# Designing a minibinder against the CapF C-terminal domain

Our target was the capsular polysaccharide assembling protein CapF C-terminal domain-containing protein from Chitinophagaceae.

Target sequence: MSHQITDKCPIEVSPLSLINQDERGSTFRIENDRTGGYILAYRKAGSSSGRHYHTGRSKNKDPEILYLLSGEAFIRWRQLDEKDVKEIKVTSPSKVTIPVNIWHELVPISDCSFWEMNSLEDVQRDSVRVEYGE

Starting binder: NDDEDEKAFRKIDEILRKREQGNGLSPALRSVIRLYRRELSQADSPEEARRVARRYYVVISRIIDREEGGEDGEDDDDDV

Folding the sequences together gives this model.
């Protein structure tokens, strides 16, 4: 049985809430209840990260929470039972929530920085690589 | 820098021609071209359109280099 004819993107992208803006710059709210280590990454435009999905073997990947702090990127994604890869653009600053069992690849459109609410160990333990996405 | 912008337009145009032939275009490149077209259609000025083209030329070039060089999966998963 076909599951979906027109499907909403399961990846949630939420602009961070602005607390204040003045001549010094801006302040945004981040609320995080995860503990342990985090990853701070810098990526050049056109690079590729991910090309995998997570199963929830690591608690901090169910779901994955990533904050795009600077730059712009797009995320290529698909459901595991579909072949067609779709795209969603992410601008900063945003919170990105990626559910388990969603194949994804992050491709910066400009130089980017992002903060993952998981450790490197979480990534290494809970990643199923699918190089081509199909 | 106008020369670099012109090269970006020409390179992207060549990729689009290959897409019309229905071969040679990887899924990753198709994704980037879809985004490029959308942003180009939203550009409010010729200067903005040139910036879009230059930005996407960098992205497209790196994807092509990666695909032609065979250097995918060179690193361990360390993010995303």
């Amino acid at each position: 049985m076909s599951h979906q004819i027109t499907d909403k993107c399961p990846i949630e992208v939420s602009p961070l809430s602005l607390i204040n803006q003045d001549e010094r710059g801006s302040t945004f709210r981040i609320e995080n209840d995860r503990t342990g280590g985090y990853i701070l990454a810098y990526r050049k435009a056109g690079s590729s990260s991910g090309r995998h999905y997570h199963t929830g073997r690591s608690k901090n990947k169910d779901p994955e929470i990533l904050y795009l702090l600077s730059g712009e990127a797009f995320i290529r994604w698909r459901q595991l039972d579909e072949k067609d890869v779709k795209e969603i653009k992410v601008t900063s600053p945003s919170k990105v929530t990626i559910p388990v069992n969603i194949w994804h690849e992050l491709v910066p459109i400009s130089d980017c920085s992002f903060w993952e609410m998981n450790s490197l160990e979480d990534v290494q333990r809970d990643s199923v690589r699918v190089e081509y996405g199909e | 820098n106008d020369d670099e912008d012109e090269k970006a337009f020409r390179k992207i145009d060549e990729i689009l021609r290959k897409r019309e032939q229905g071969n040679g275009l990887s899924p990753a490149l198709r994704s980037v071209i879809r985004l490029y077209r959308r942003e180009l259609s939203q550009a409010d000025s010729p200067e903005e359109a040139r910036r879009v083209a230059r930005r996407y030329y960098v992205v497209i070039s790196r994807i092509i280099d990666r695909e032609e060089g065979g250097e995918d999966g060179e690193d361990d998963d360390d993010d995303v």

Every structure and binding outcome here came from computational prediction rather than measurement.

## Trial 1

We began with three binder swaps: A to E at position 28, I to M at 63 and D to L at 79. Against the starting design, the predicted outcome was a loss.

In the binder's tail, D79 had formed a salt bridge with target R43 and a hydrogen bond with target S49. Leucine could make neither and leaned on target I39 instead. In the helices, E28 reached target Y132, while position 63 still only grazed target G46. The lost polar contacts may have mattered, and we kept the starting design.

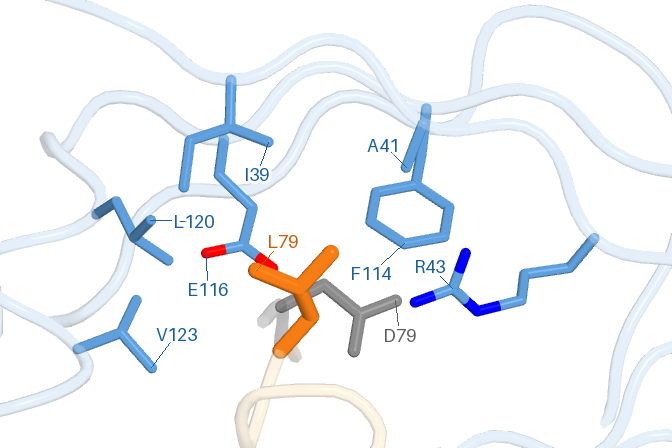
D to L at binder position 79 near target I39, R43 and F114, with the old side chain gray, the new one orange and target residues blue. The close-ups each come from a single predicted structure, whose polar contacts are dashed; the text follows the consensus of the predictions, so the two can differ.

## Trial 2

Next came Y to W at position 56, D to Y at 76 and D to V at 79. The predicted verdict on binding: much worse.

Y56, in the binder's third helix, had rested against target I109, and the swaps also removed two negative charges from the tail. The variant could not be placed reliably on the target, so we had no new contacts to explain the drop.

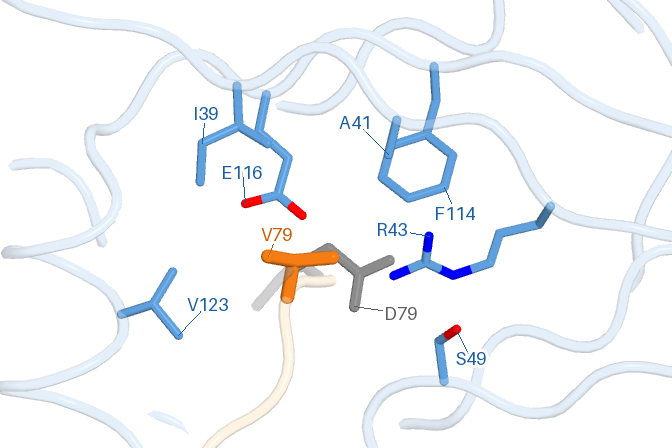
D to V at binder position 79, with target R43, S49 and F114.

## Trial 3

After A to E at position 28 and D to S at 77, the binder was predicted to lose affinity relative to the starting design.

E28, in the second helix, gained a salt bridge with target R51 but sat near the equally negative target E105. In the tail, serine gave up D77's hydrogen bond to target H52 and salt bridge to target R129. Either cost could have outweighed the new bridge.

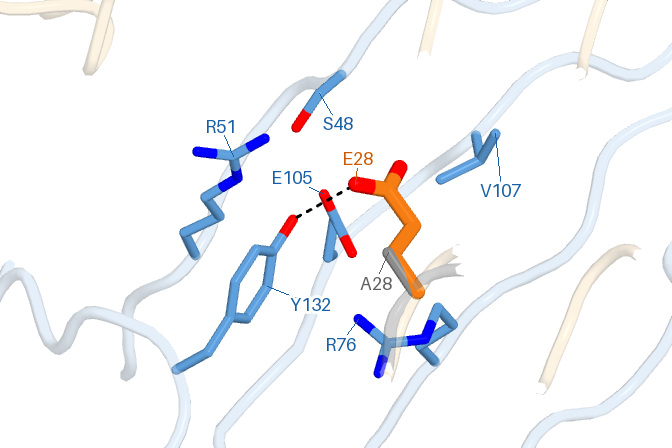
A to E at binder position 28, among target R51, R76, E105 and Y132.

## Trial 4

D to E at position 72, D to S at 79 and V to L at 80 had essentially no effect on predicted binding.

All three lay in the tail. S79 held target R43 with a hydrogen bond in place of a salt bridge, L80 added contact with target L66, and E72 made no lasting contact. This end of the binder seemed to tolerate modest changes, but we kept none.

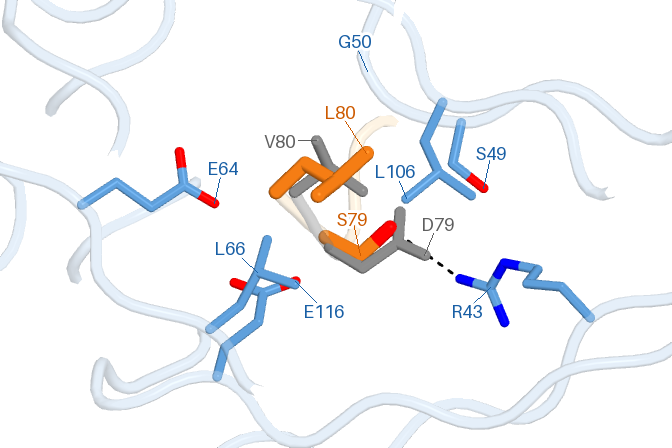
V to L at binder position 80 and D to S at 79, with target R43, L66 and L106.

## Trial 5

For A to R at position 28 with D to S at 79, the predicted outcome was a large gain over the starting design.

Alanine had only brushed target R76. The long arginine lay against target R76 and V107 and formed a salt bridge with target E105, despite the positive target R51 nearby. S79 again hydrogen-bonded to target R43. Having just seen that serine in an unchanged outcome, we suspected the arginine. This became the best design so far.

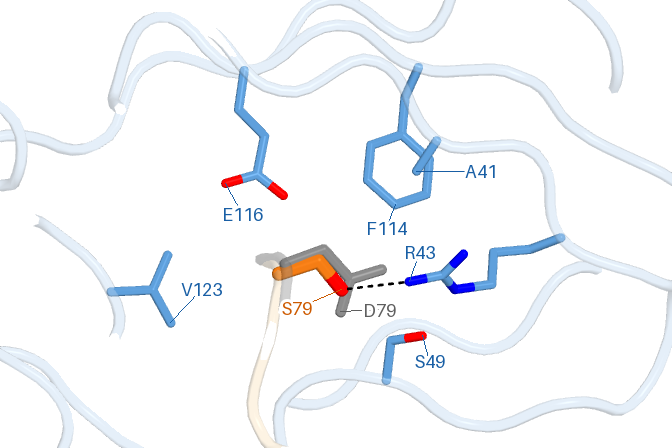
D to S at binder position 79, near target R43, F114 and E116.

## Trial 6

We then tried E to A at position 14, V to I at 32 and V to G at 59. The computed verdict: binding improved.

V59, in the third helix, had pressed against target I109. Glycine instead made a hydrogen bond with that residue, backbone to backbone, perhaps because losing the side chain let the helix approach. I32, in the second helix, kept valine's contact with target F74, and position 14 stayed off the interface. All three swaps were carried forward.

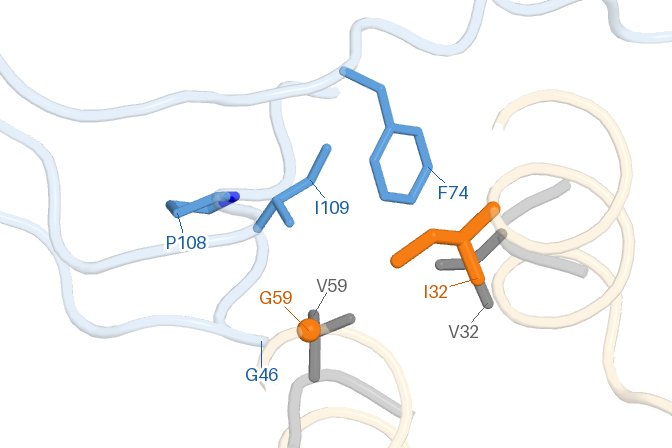
V to G at binder position 59 and V to I at 32, with target F74 and I109.

## Trial 7

After L to Y at position 35, R to I at 38 and D to S at 76, predicted affinity fell far below that of the best design so far.

In the second helix, L35 had sat against target F74 and E87. Tyrosine reached on to target I88 and K89, but binder S31 lost its hydrogen bond to target R76, so the ring may have displaced the helix. Positions 38 and 76 had little contact before or after.

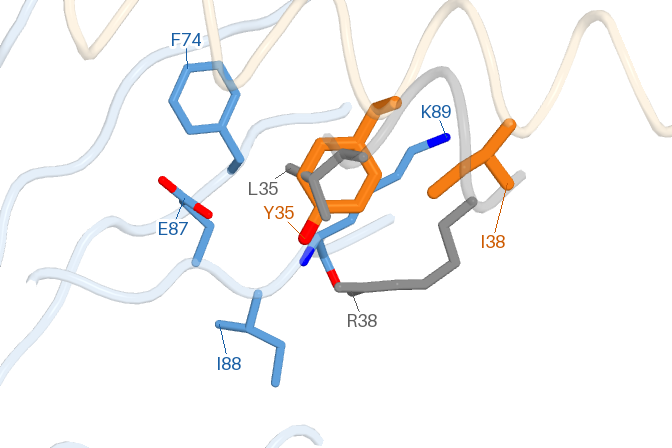
L to Y at binder position 35 and R to I at 38, beside target F74, E87 and K89.

## Trial 8

R to E at position 55, R to L at 62 and R to M at 66 were together unfavorable for predicted binding.

All three sat in the third helix. L62 and M66 stayed against the target loop around A45 and G46. Reversing the charge at 55, however, removed the salt bridge with target E72, the likeliest cost.

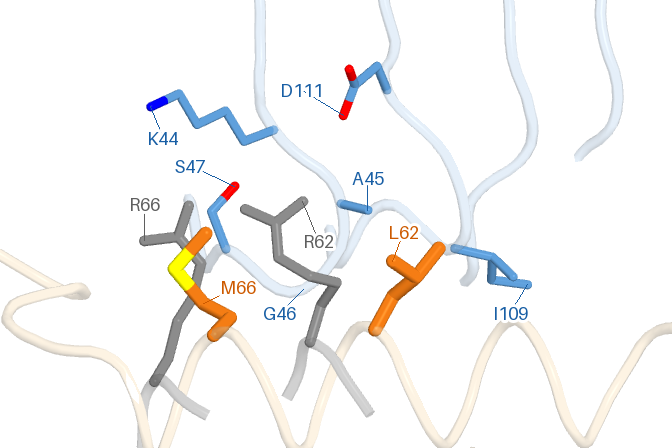
R to M at binder position 66 and R to L at 62, along target K44 to S47.

## Trial 9

With R to I at position 55, R to V at 62 and D to E at 75, the predicted outcome was a large loss against the best design so far.

V62 still touched target A45, but isoleucine could not pair with target E72. In the tail, the longer E75 lost aspartate's salt bridges to target R51 and R129. Binder G59's backbone bond also disappeared, leaving several plausible causes.

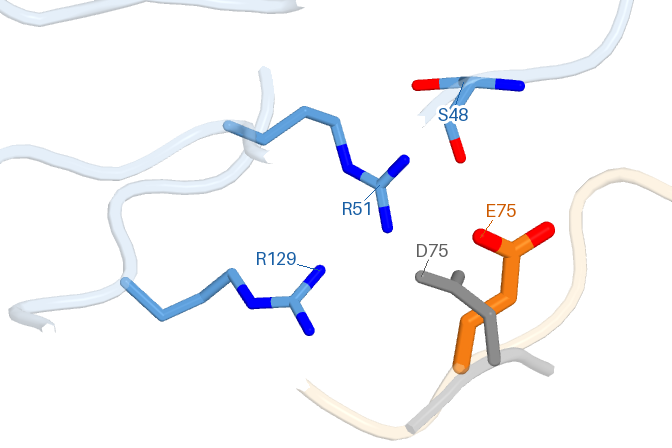
D to E at binder position 75, near target S48, R51 and R129.

## Trial 10

The next swaps were R to K at position 55, D to E at 75 and V to Y at 80. The verdict for predicted binding: worse.

K55 preserved the bridge to target E72, while E75 held target R51 but lost R129. V80 had nestled among target S49, G50, L106 and F114, its backbone bonded to target H52, H54 and E116. Tyrosine lay instead against target I39, L120 and V123, and binder D78 and S79 let go of target R43. The ring was probably too large for the original pocket.

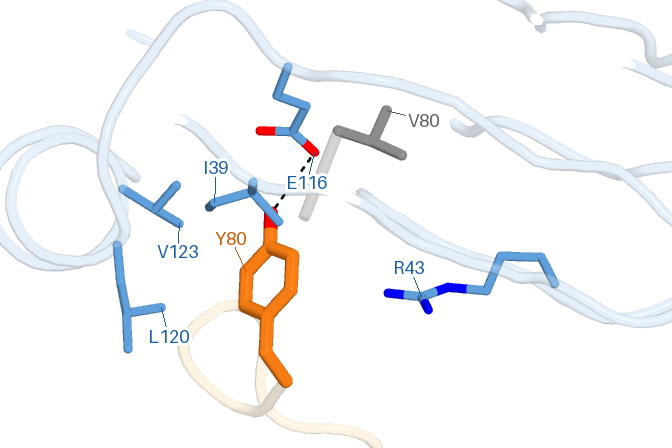
V to Y at binder position 80, with the old binder laid onto the new pose near target I39, E116 and L120.

## Trial 11

After D to E at position 3 and R to Q at 38, predicted affinity was level with the best design so far.

Position 3, in the first helix, was off the interface, and R38 had only skimmed target E87. Neither replacement engaged the target, and neither was kept.

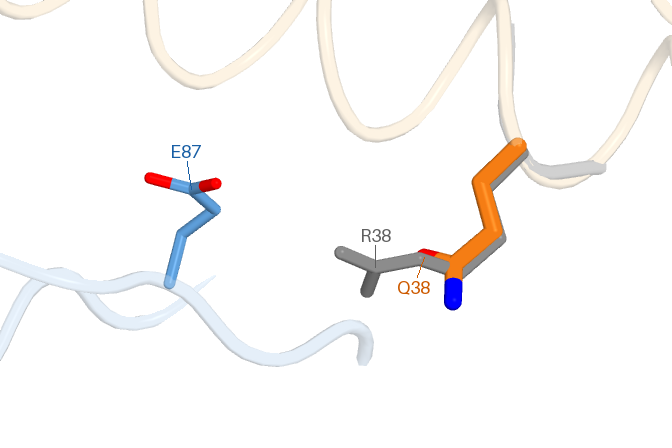
R to Q at binder position 38, with target E87.

## Trial 12

R to E at position 50 and S to D at 79 made no real difference to predicted binding.

Position 50, in the third helix, had no lasting contact either way. D79 restored the salt bridge with target R43 but brought a negative charge near target E116, effects that may have cancelled. We kept the serine, though R28 now looked even more like the source of the gain in trial 5.

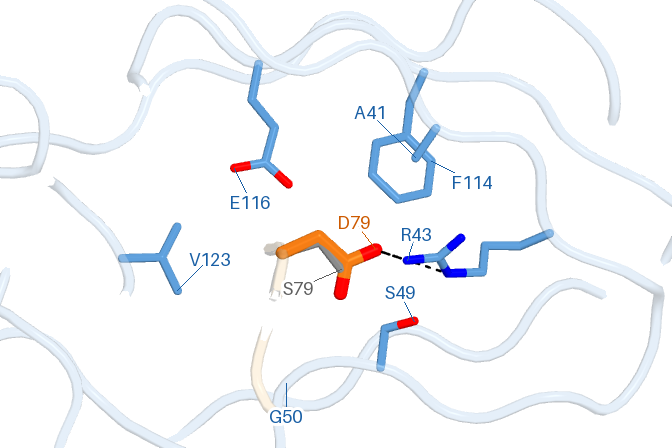
S to D at binder position 79, with target R43, F114 and E116.

## Trial 13

For R to I at position 30, R to K at 66 and D to E at 78, the computed outcome was a heavy loss.

In the second helix, isoleucine removed R30's salt bridge with target E134. K66 stayed against target G46 and S47, and E78 still paired with target R43. The missing bridge was the clearest change, but the contacts did not fully explain so large a drop.

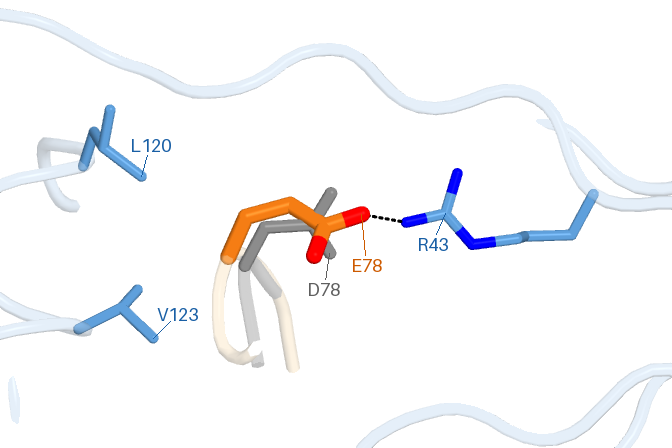
D to E at binder position 78, near target R43, L120 and V123.

## Trial 14

Then came I to V at position 32 and R to K at 34. The predicted verdict: binding held steady.

These second-helix swaps preserved the contact with target F74 and the salt bridge with target E87, respectively. We kept neither, but valine's adequacy pointed toward G59 as the useful swap in trial 6.

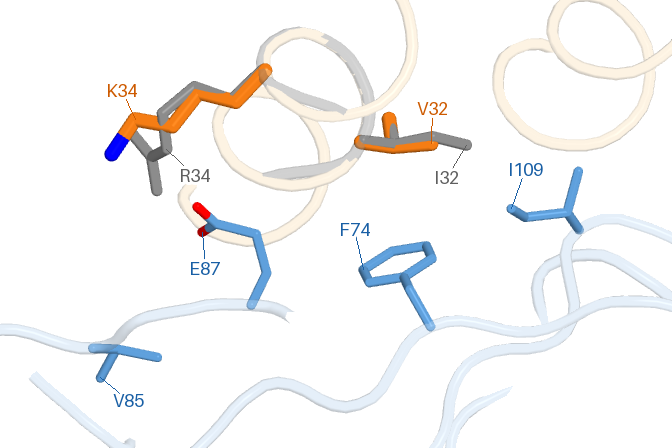
R to K at binder position 34 and I to V at 32, with target F74 and E87.

## Trial 15

After R to T at position 62, G to E at 73 and D to N at 77, the binder showed lower predicted affinity than the best design so far.

T62 still met target A45. In the tail, neutral N77 kept the hydrogen bond to target H52 but lost the bridge to R129, while E73 approached the negative target E131. Both changes in charge plausibly hurt.

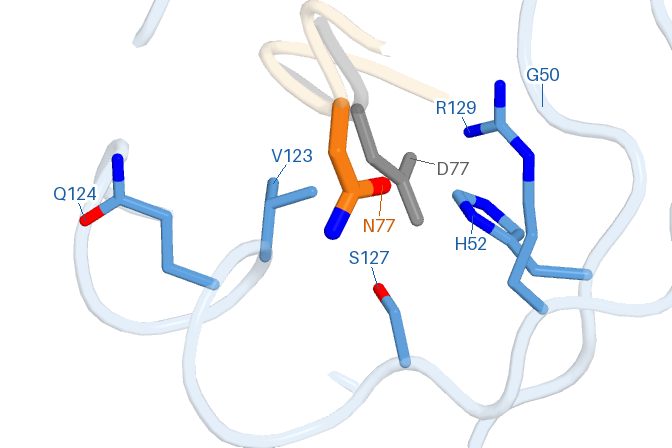
D to N at binder position 77, with target H52, S127 and R129.

## Trial 16

V to T at position 58, R to N at 62 and V to A at 80 were favorable for predicted binding.

In the third helix, T58 settled against target A45, and asparagine's short amide hydrogen-bonded to the backbone of A45, which arginine had merely touched in the best design so far. A80 lost contact with target L106 and F114, but its backbone bonded to target H52, H104 and E116. We carried all three forward.

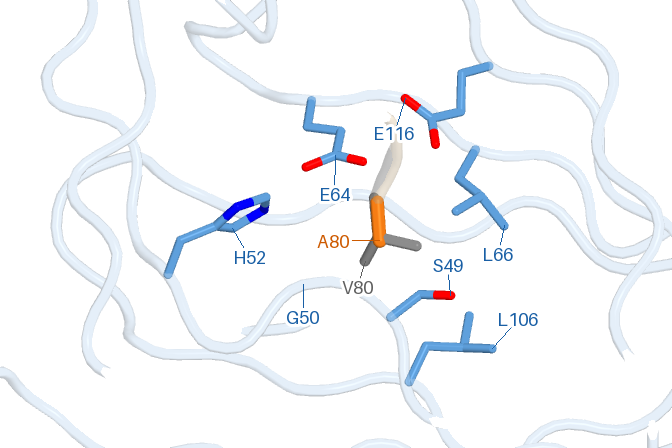
V to A at binder position 80, among target S49, H52, L106 and E116.

## Trial 17

With R to S at position 19 and A to V at 80, the predicted outcome was a wash against the best design so far.

Position 19, in the first helix, was off the interface. Valine regained target L106 and F114 without evident benefit, suggesting that the previous gain came from positions 58 and 62. Alanine stayed.

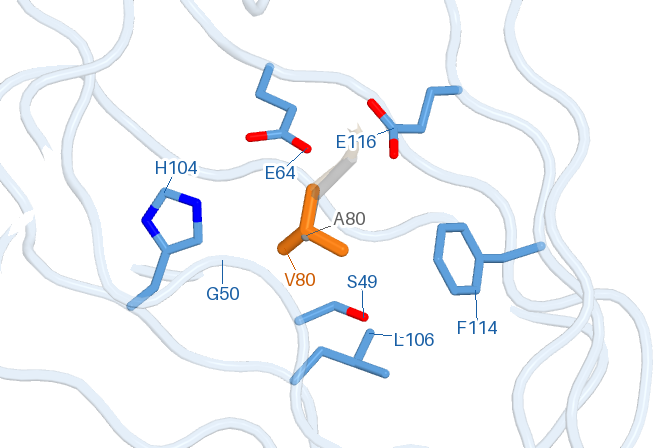
A to V at binder position 80, with target S49, L106 and F114.

## Trial 18

We tried L to F at position 35, R to Q at 38 and R to K at 55. The computed verdict: binding worsened.

Like tyrosine earlier, F35 extended to target I88 and K89, and binder S31 again lost target R76. Q38 stayed clear of the target and K55 still bridged to target E72. That repetition cast suspicion on the ring, though lysine could have contributed.

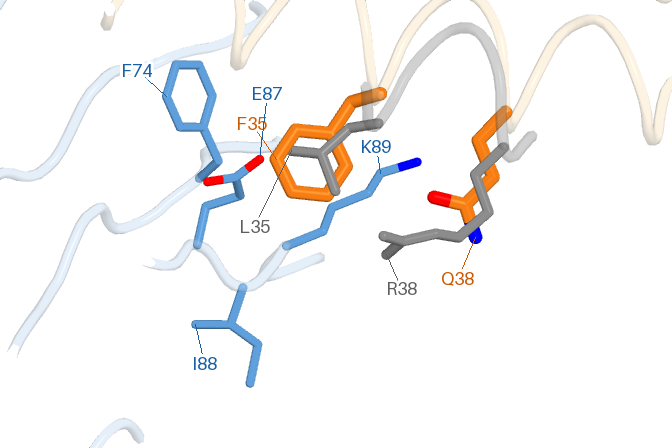
L to F at binder position 35 and R to Q at 38, beside target F74, I88 and K89.

## Trial 19

After R to M at position 28, E to A at 39 and D to E at 77, predicted affinity dropped far below that of the best design so far.

M28 retained only target V107, losing F74, R76 and the bridge to E105. Further along the second helix, A39 gave up the bridge to target K89. Since E77 preserved aspartate's contacts, the helix swaps were the likelier cause.

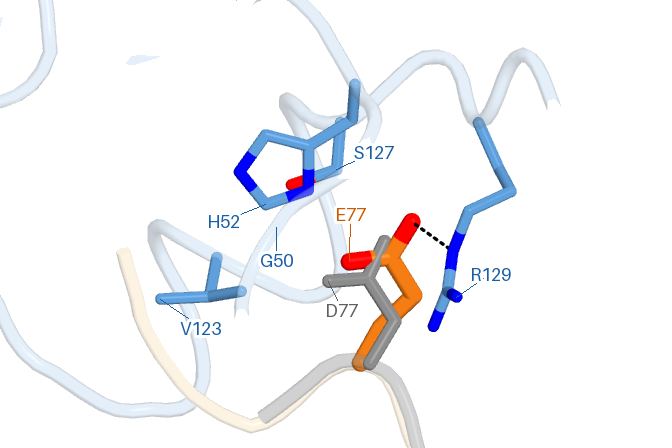
D to E at binder position 77, with target H52, S127 and R129.

## What this target wants

The overall best design came from trial 16, and its predicted binding was far better than at the start.

Final binder: NDDEDEKAFRKIDAILRKREQGNGLSPRLRSIIRLYRRELSQADSPEEARRVARRYYTGISNIIDREEGGEDGEDDDDSA

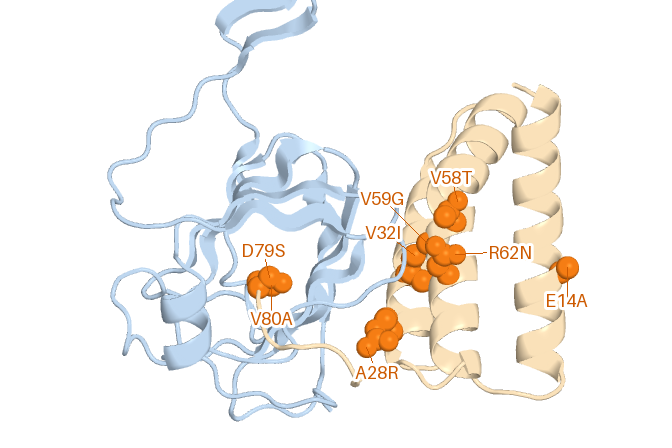
The final complex, with the target pale blue, the binder pale orange and side chains that differ from the start as orange spheres.

Because swaps came in groups, these preferences are inferences. In the binder's second helix, the predictions favored arginine at 28 to reach target E105, with valine or isoleucine at 32 and leucine at 35 against target F74. Around these, they favored S31 bonding to target R76 and E87, a positive residue at 34 for target E87, and glutamate at 39 for target K89.

In the third helix, they favored arginine at 55 for target E72, glycine at 59 beside target I109, and the small polar T58 and N62 at target A45.

In the tail, they favored aspartates at 75, 77 and 78 facing target R51, R129 and R43. Serine or aspartate suited position 79, and a small aliphatic residue suited 80, leaving its backbone bonded to target H52 and E116.

The predictions argued against aromatic rings at binder positions 35 and 80, hydrophobic residues at 79, glutamate at 28 or 75, and removing the charges at 28, 30, 39, 55 or 77.